The starting design was a 74-residue minibinder with two helices, modelled against the regulatory protein TetR from Ruminococcus. Its first helix lay along the target and supplied most of the interface.

Target sequence: MRRKNITSEMMMNYIAEGLLKLMSDKPYAKISVSDICEKAGVNRSTYYRHFYTKEDIIRYYLDGIMNSYLLKFRDSGEQTIEGYLGIMFSEFMQNKDNLLLIHREQLSYLLIDVLNKHFSVSDISDTADRFRTAYHIGGIYNDLLLWFSHGMTETAEEMVRYTLKFQIPSDVSLFRQ

Starting sequence: GISFQELFQKWLIARILLKFMKDEKERKAREKAEETGDEEQLKKDMKKIEEEFKEKFKELDEAYKEGKEELAKQ

The two are predicted to dock like this:
């Protein structure tokens, strides 16, 4: 019989699941570290080895959504922006209940940290491309927050259409109005 | 021809994917080190991953620069 070892990633996942389950039953502000540890089945030293604040747990959960759709994107063979966004919005839809709960508790602003991390904006050396990327991230961020505020009633396909249709192409002259 | 916006989007998508692939290799190396306790092997694995992806990002950025230069000739 093989002994199962629990990794840091498994512990972090237990903690995040515990917090989200508690949030479905009581206000985020009233959830203690002890509540989370009890729900997750971890001790406080394990908790503090991975997370300093409760918000760090929410960032970890949002980061997990990003990693999940990037794994699906890699495995899909997809190479278009339409395909990328479709996979991204579909993954967010699969997490609808938790995302709406996070939004209702006024925590969805944490998504900008996760987006900036995944796009590695600070590592882009060309200044114009860095700002162009940051502008693109801002658009995605605001579209996601608007979607949450609507209760995520739009489909993933509608979100792709809205995100792409309203971008201003870089090759369009503004002086031709 | 390909527009600058299409070139930028392709570069950005490829860049995001490379970042994800690097992070996944690093995560797996850390997970293995947690199982084995071999911190010296972790240091070697992380350095190898850094060198591998430094070259991959360099190649991607060079291709993107070349694409921008080709568009500027149009």
């Amino acid at each position: 019989m093989r002994r199962k070892n629990i990794t840091s990633e498994m512990m972090m996942n237990y903690i995040a699941e515990g917090l989200l389950k508690l949030m479905s039953d009581k206000p985020y502000a009233k959830i203690s570290v002890s509540d989370i540890c009890e729900k997750a089945g971890v001790n406080r030293s394990t908790y503090y080895r991975h997370f300093y604040t409760k918000e760090d747990i929410i960032r970890y959960y949002l980061d997990g959504i990003m990693n999940s759709y990037l794994l699906k994107f890699r495995d899909s063979g997809e190479q278009t922006i339409e395909g990328y966004l479709g996979i991204m919005f579909s993954e967010f839809m699969q997490n609808k209940d938790n995302l709406l709960l996070i939004h209702r508790e006024q925590l969805s602003y944490l998504l900008i940290d996760v987006l900036n991390k995944h796009f590695s904006v600070s590592d882009i050396s060309d200044t114009a491309d860095r700002f162009r990327t940051a502008y693109h991230i801002g658009g995605i961020y605001n579209d996601l927050l608007l979607w949450f505020s609507h209760g995520m009633t739009e489909t993933a396909e509608e979100m792709v259409r809205y995100t792409l249709k309203f971008q201003i192409p870089s090759d369009v002259s503004l002086f031709r109005q | 021809g390909i527009s600058f916006q299409e070139l930028f989007q392709k570069w950005l998508i490829a860049r995001i994917l490379l970042k994800f692939m690097k992070d996944e290799k690093e995560r797996k190396a850390r997970e293995k080190a947690e199982e084995t306790g071999d911190e010296e092997q972790l240091k070697k694995d992380m350095k190898k991953i850094e060198e591998e992806f430094k070259e991959k990002f360099k190649e991607l950025d060079e291709a993107y620069k070349e694409g921008k230069e080709e568009l500027a000739k149009q």

The binder's Phe8, Leu12, Ile13, Ile16 and Phe20 formed a hydrophobic stripe across the target's Thr133, His136, Phe119, Ile81, Phe73 and Leu70. Farther along, binder Arg27 and Glu34 met target Glu9 and Ser8, while Tyr64 and Lys68 of the second helix engaged target Asp129. Every structure and outcome here was computed, and none rests on a binding measurement. Each mutant was made from, and compared with, the best design so far, called the parent sequence.

The first mutant changed glutamine 5 to tyrosine, phenylalanine 8 to threonine and arginine 15 to valine, and ranked far lower. The original residues had hydrogen-bonded to the target's Gln167 and Ser170, rested on its Arg132 and Thr133, and bonded to its backbone at Phe119 and Ser120, respectively. The mutant could not be placed reliably, leaving the cause unresolved.

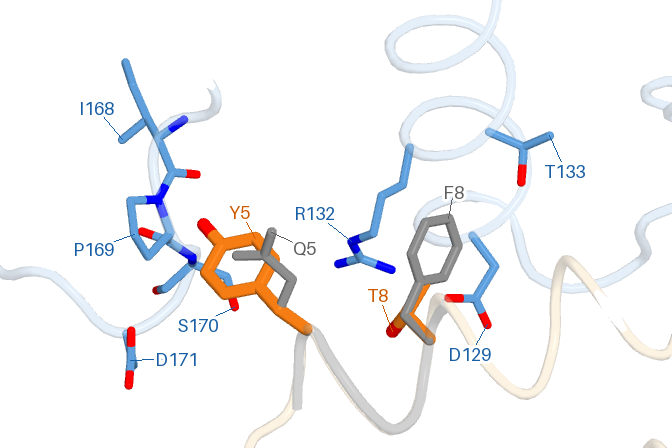
Glutamine 5 to tyrosine and phenylalanine 8 to threonine, overlaid on the earlier pose near target Arg132, Thr133 and Ser170, with old side chains gray, new ones orange and target residues blue. These views use one predicted model apiece and draw its polar contacts as dashes; some don't hold up in repeat predictions, and the text doesn't count them.

With lysine 10 to tyrosine and isoleucine 16 to leucine, computed binding went up. Tyr10 gained a contact with target Ile81, and Leu16 added target Tyr84 and His118 to the existing Leu70 and Phe119. Leucine branches farther from the backbone, which may have suited this aromatic pocket. Both edits entered the parent sequence.

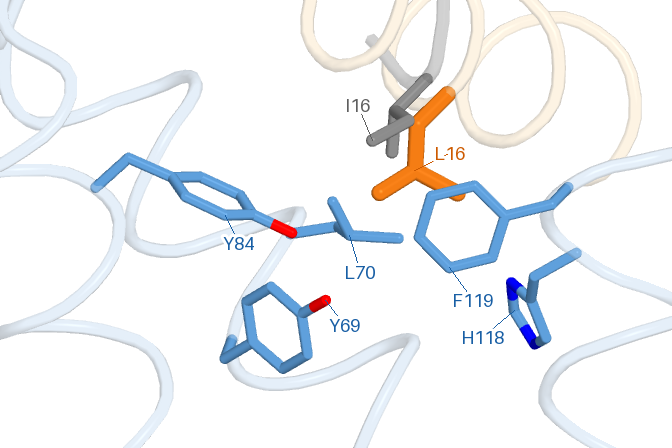
Isoleucine 16 to leucine beside target Leu70, Tyr84, His118 and Phe119.

Phenylalanine 8 to tryptophan with leucine 12 to proline underperformed badly in silico. Trp8 lost the target's Arg132 and Thr133, and the binder shifted. Pro12 retained leucine's partners but, lacking a backbone NH, probably strained the helix.

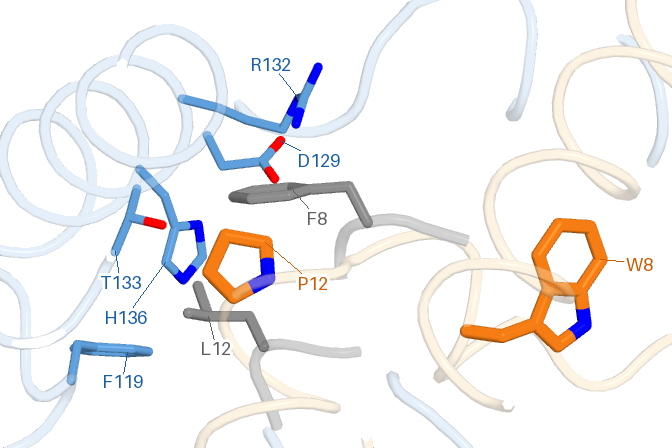
Leucine 12 to proline and phenylalanine 8 to tryptophan near target Phe119, Arg132 and Thr133.

Predicted affinity decreased with phenylalanine 4 to glutamine, tyrosine 10 to histidine and arginine 15 to leucine. Position 4 had only grazed the target, and His10 still met target Ile81. The clearest loss was at Leu15, which could not form arginine's hydrogen bonds and no longer reached target Ile124.

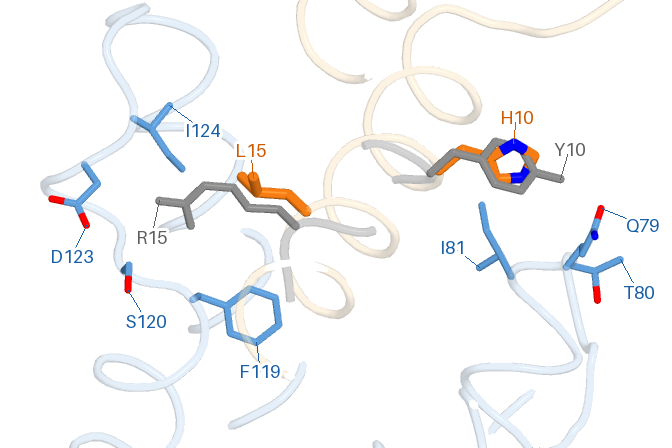
Arginine 15 to leucine and tyrosine 10 to histidine near target Ile81, Ser120 and Ile124.

Leucine 12 to valine with isoleucine 13 to tyrosine ranked about level. The shorter Val12 lost target His136, while Tyr13 hydrogen-bonded to it and traded target Phe73 for Phe119. Binder Tyr10 and Arg15 lost packing and hydrogen bonds, respectively, so gains and losses may have cancelled. The parent sequence was retained.

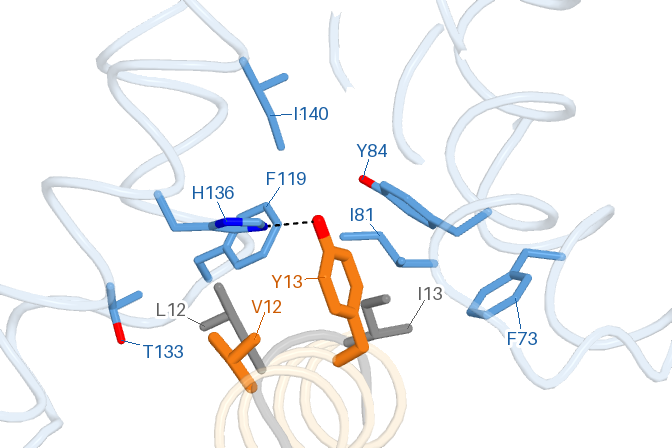
Isoleucine 13 to tyrosine and leucine 12 to valine among target Phe73, Phe119 and His136.

A mutant combining phenylalanine 8 to leucine, tyrosine 10 to tryptophan and glutamate 34 to glutamine was expected to be a much weaker binder. Leu8 kept target Arg132 but lost Thr133, Trp10 only brushed target Ile81, and Gln34 gave up the hydrogen bonds to target Ser8, which a charged acceptor may have suited better.

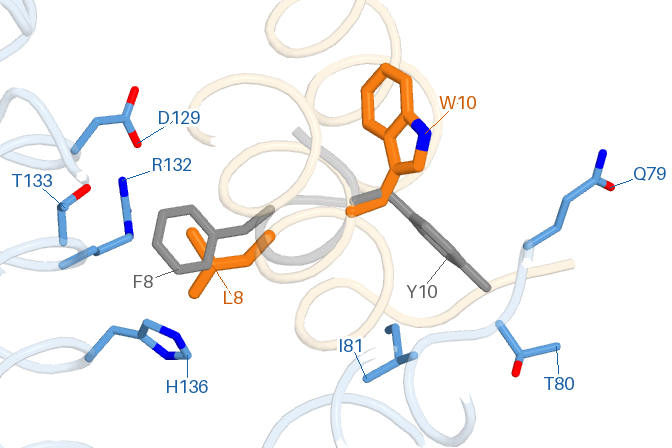
Tyrosine 10 to tryptophan and phenylalanine 8 to leucine near target Ile81, Arg132 and Thr133.

Computed binding went down with serine 3 to isoleucine, glutamine 9 to asparagine and phenylalanine 20 to threonine. Position 3 had been peripheral. The other edits shortened side chains, and plausibly cost reach: Asn9 lost the hydrogen bond to target Gln167, and Thr20 kept target Leu70 and Leu71 but missed Asn67.

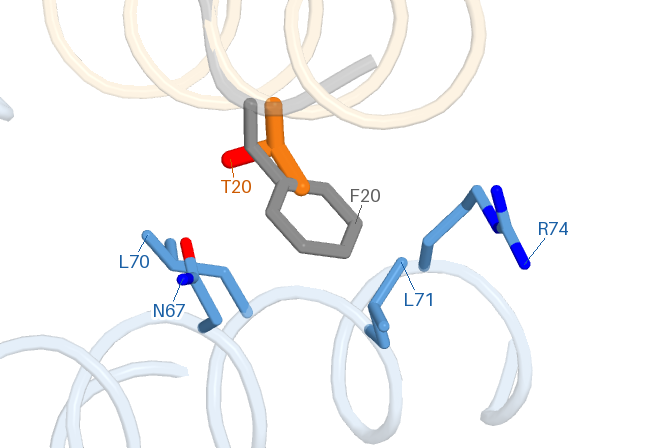
Phenylalanine 20 to threonine beside target Asn67, Leu70 and Leu71.

Phenylalanine 8 to leucine, now paired with arginine 27 to tyrosine, ranked far lower. Leu8 again missed target Thr133, suggesting that it covered less surface than the flat ring. The uncharged Tyr27 lost the salt bridge to target Glu9.

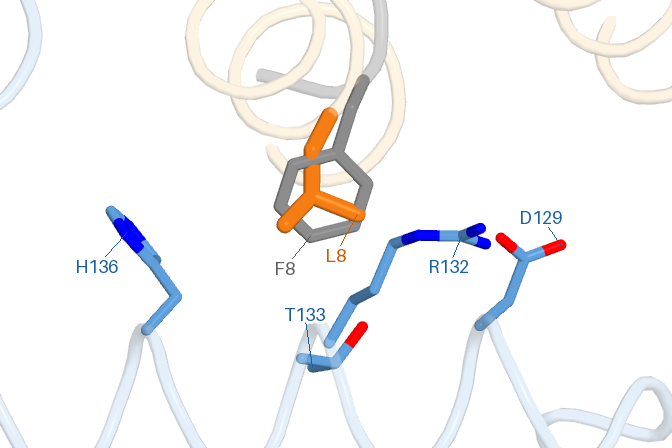
Phenylalanine 8 to leucine beside target Arg132 and Thr133.

Predicted affinity decreased sharply with phenylalanine 8 to leucine, leucine 12 to phenylalanine and isoleucine 13 to leucine. No dependable binding position emerged. All the side chains remained hydrophobic, which suggested that shape also mattered around the target's Thr133, Phe119 and Ile81.

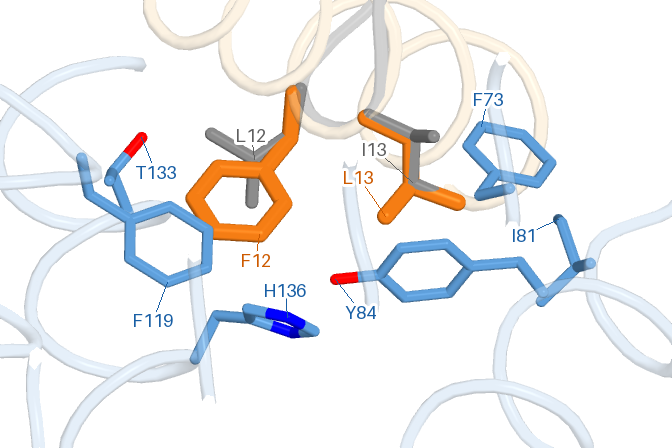
Leucine 12 to phenylalanine and isoleucine 13 to leucine, overlaid on the earlier pose near target Ile81, Phe119 and His136.

The mutant with leucine 12 to tyrosine, arginine 15 to histidine and phenylalanine 20 to glutamine greatly underperformed in silico. Its placement was also uncertain. A ring may have crowded Leu12's site against target Phe119 and His136, although losing the long Arg15 or the hydrophobic Phe20 could also have been responsible.

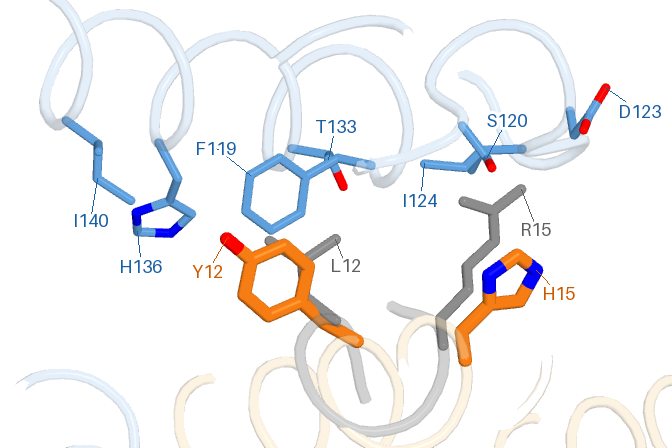
Leucine 12 to tyrosine and arginine 15 to histidine near target Phe119, Ile124 and His136.

With phenylalanine 4 to leucine and phenylalanine 8 to aspartate, computed binding went down steeply. Leu4 made no lasting contact. Asp8 formed a salt bridge with target Arg132 but lost Thr133, and binder Arg15 lost its contacts. Charge pairing apparently could not replace aromatic packing.

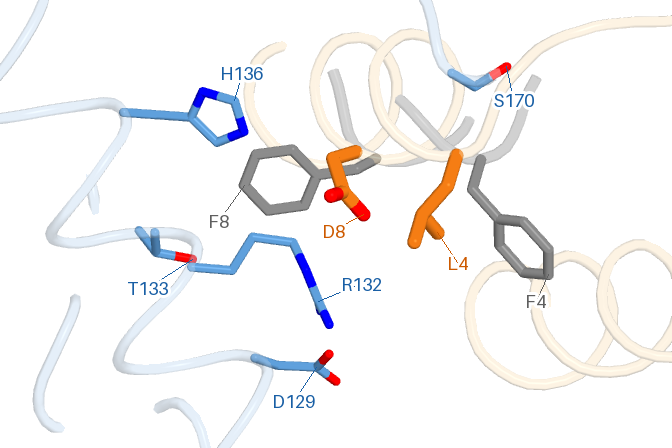
Phenylalanine 8 to aspartate and phenylalanine 4 to leucine near target Arg132, Thr133 and Ser170.

Glutamate 31 to arginine, glutamate 35 to methionine and isoleucine 49 to alanine together ranked higher. Glu31 had sat near the like-charged target Glu9, whereas Arg31 formed a salt bridge with it, taking over from binder Arg27. Relief of repulsion was a likely contributor, since neither Met35 nor Ala49 held the target. All three edits were carried forward.

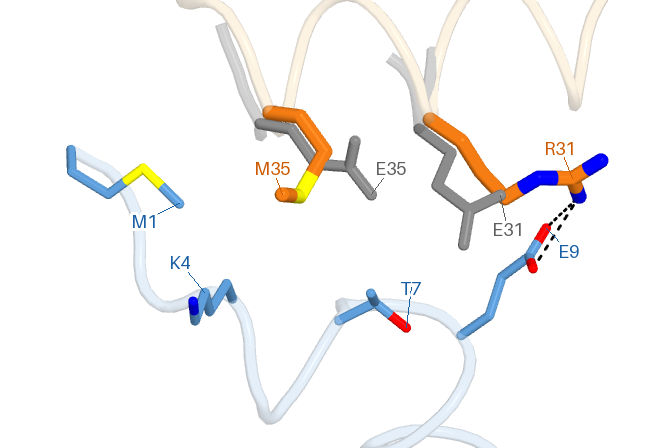
Glutamate 31 to arginine and glutamate 35 to methionine near target Thr7 and Glu9.

Leucine 16 to tyrosine with glutamate 39 to lysine was expected to give a weaker binder. Tyr16 reached target Met66 and Tyr69 and hydrogen-bonded to His118, but lost Tyr84, while position 39 stayed off the interface. The new contacts did not explain the decline, though the ring may have fitted less well than leucine.

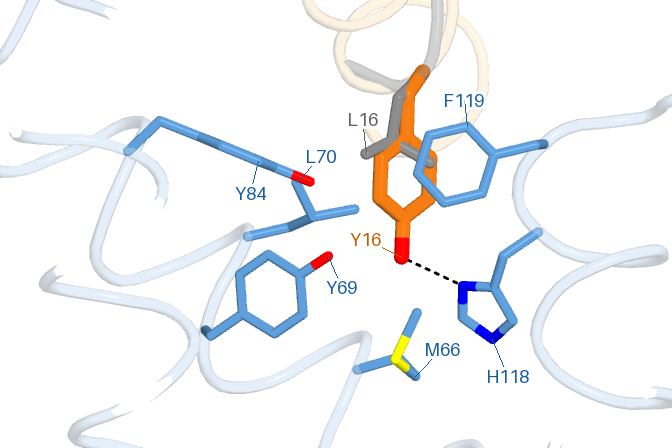
Leucine 16 to tyrosine among target Met66, Tyr69, Tyr84 and His118.

Predicted affinity increased with glutamine 9 to methionine, arginine 31 to isoleucine and phenylalanine 57 to valine. Met9 kept target Ile81 and exchanged the Gln167 hydrogen bond for packing against His136 and Ile168, plausibly suiting this largely nonpolar patch. Ile31 scarcely met target Glu9, but binder Arg27 resumed its salt bridge there. Position 57 made no steady target contact. This mutant became the parent sequence.

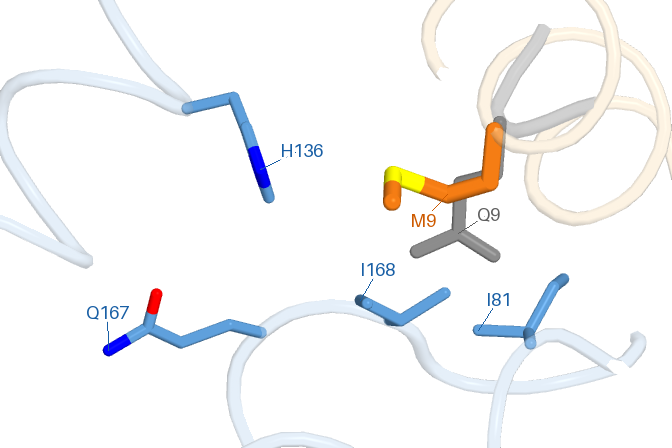
Glutamine 9 to methionine beside target Ile81, His136, Gln167 and Ile168.

The combination of leucine 16 to isoleucine, leucine 17 to tyrosine and tyrosine 64 to glutamate underperformed in silico. Ile16 gave up target Tyr84 and His118, while Tyr17 kept target Phe73 and Arg74. Glu64 replaced a hydrogen bond to target Asp129 with a nearby negative charge that probably repelled it.

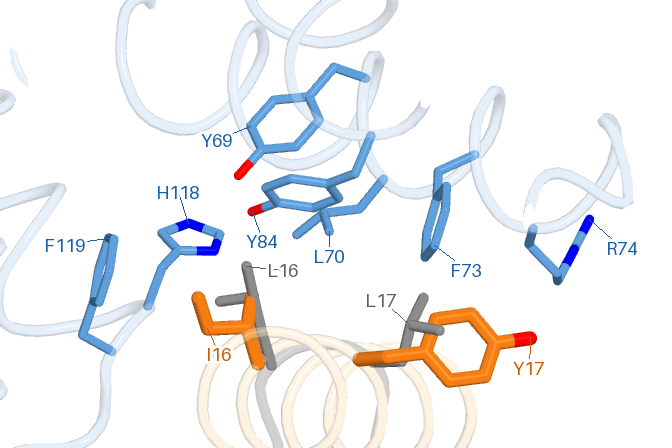
Leucine 16 to isoleucine and leucine 17 to tyrosine near target Phe73, Arg74, Tyr84 and His118.

Computed binding went down with phenylalanine 20 to valine, arginine 27 to asparagine and glutamate 34 to leucine. The small Val20 lost target Asn67 and Leu71, keeping only Leu70. Asn27 lacked the charge to pair with target Glu9, and Leu34 could not hydrogen-bond to target Ser8.

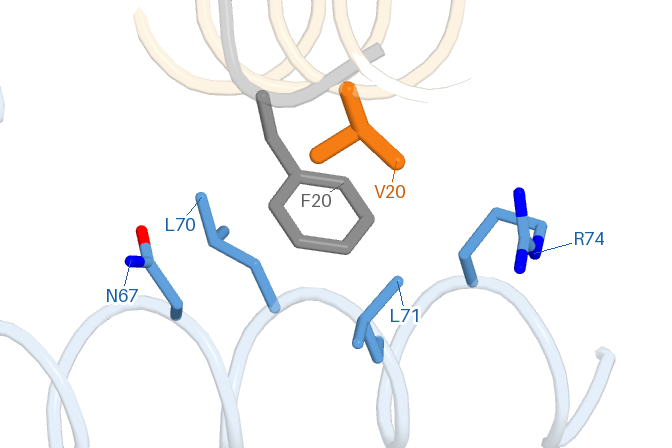
Phenylalanine 20 to valine beside target Asn67, Leu70 and Leu71.

Leucine 16 to proline, isoleucine 31 to arginine and leucine 42 to phenylalanine ranked far lower together. Pro16 lost target Leu70 and Tyr84 and probably disturbed the helix. Arg31's renewed salt bridge to target Glu9 evidently did not compensate, and position 42 remained off the interface.

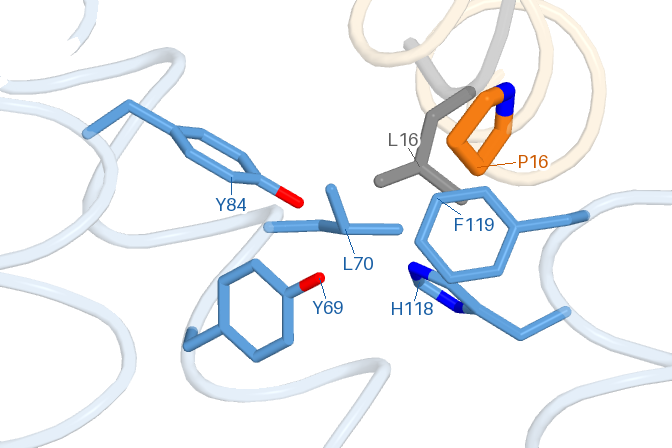
Leucine 16 to proline among target Leu70, Tyr84, His118 and Phe119.

The best design overall carried Met9, Tyr10, Leu16, Ile31, Met35, Ala49 and Val57. It had a confidently modelled interface and was expected to be a far stronger binder than the starting design.

Final sequence: GISFQELFMYWLIARLLLKFMKDEKERKARIKAEMTGDEEQLKKDMKKAEEEFKEKVKELDEAYKEGKEELAKQ

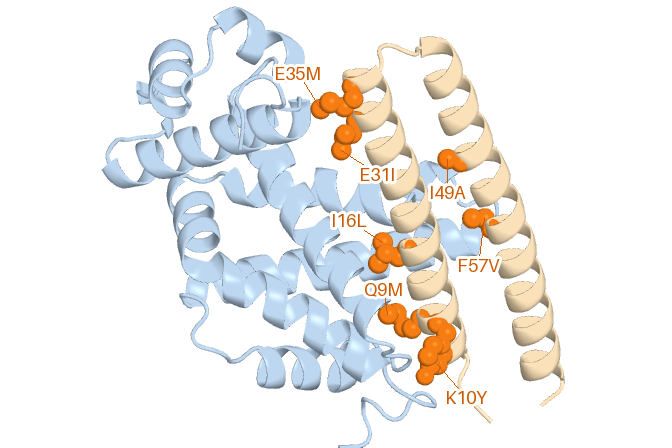
The final complex, with the target pale blue, the binder pale orange and the side chains that differ from the start as orange spheres.

Because edits always came in groups, the preferences at single positions remained inferences. The predictions favored an unbroken first helix with a closely fitted hydrophobic face. On the binder, this meant Phe8 against target Arg132 and Thr133, an aliphatic residue at 12 against target Phe119, Leu16 reaching target Tyr84 and His118, and the large Phe20 over target Leu70 and Leu71. Binder Met9, Tyr10 and Ile13 gathered around target Ile81. At the edges, the predictions favored the long Arg15 beside target Ile124, an arginine at 27 or 31 for target Glu9, Glu34 for target Ser8, and Tyr64 and Lys68 for target Asp129. They disfavored proline within the helix, replacement of Phe8, rings at 12, small side chains at 20, and acidic residues facing the target's Glu9 or Asp129.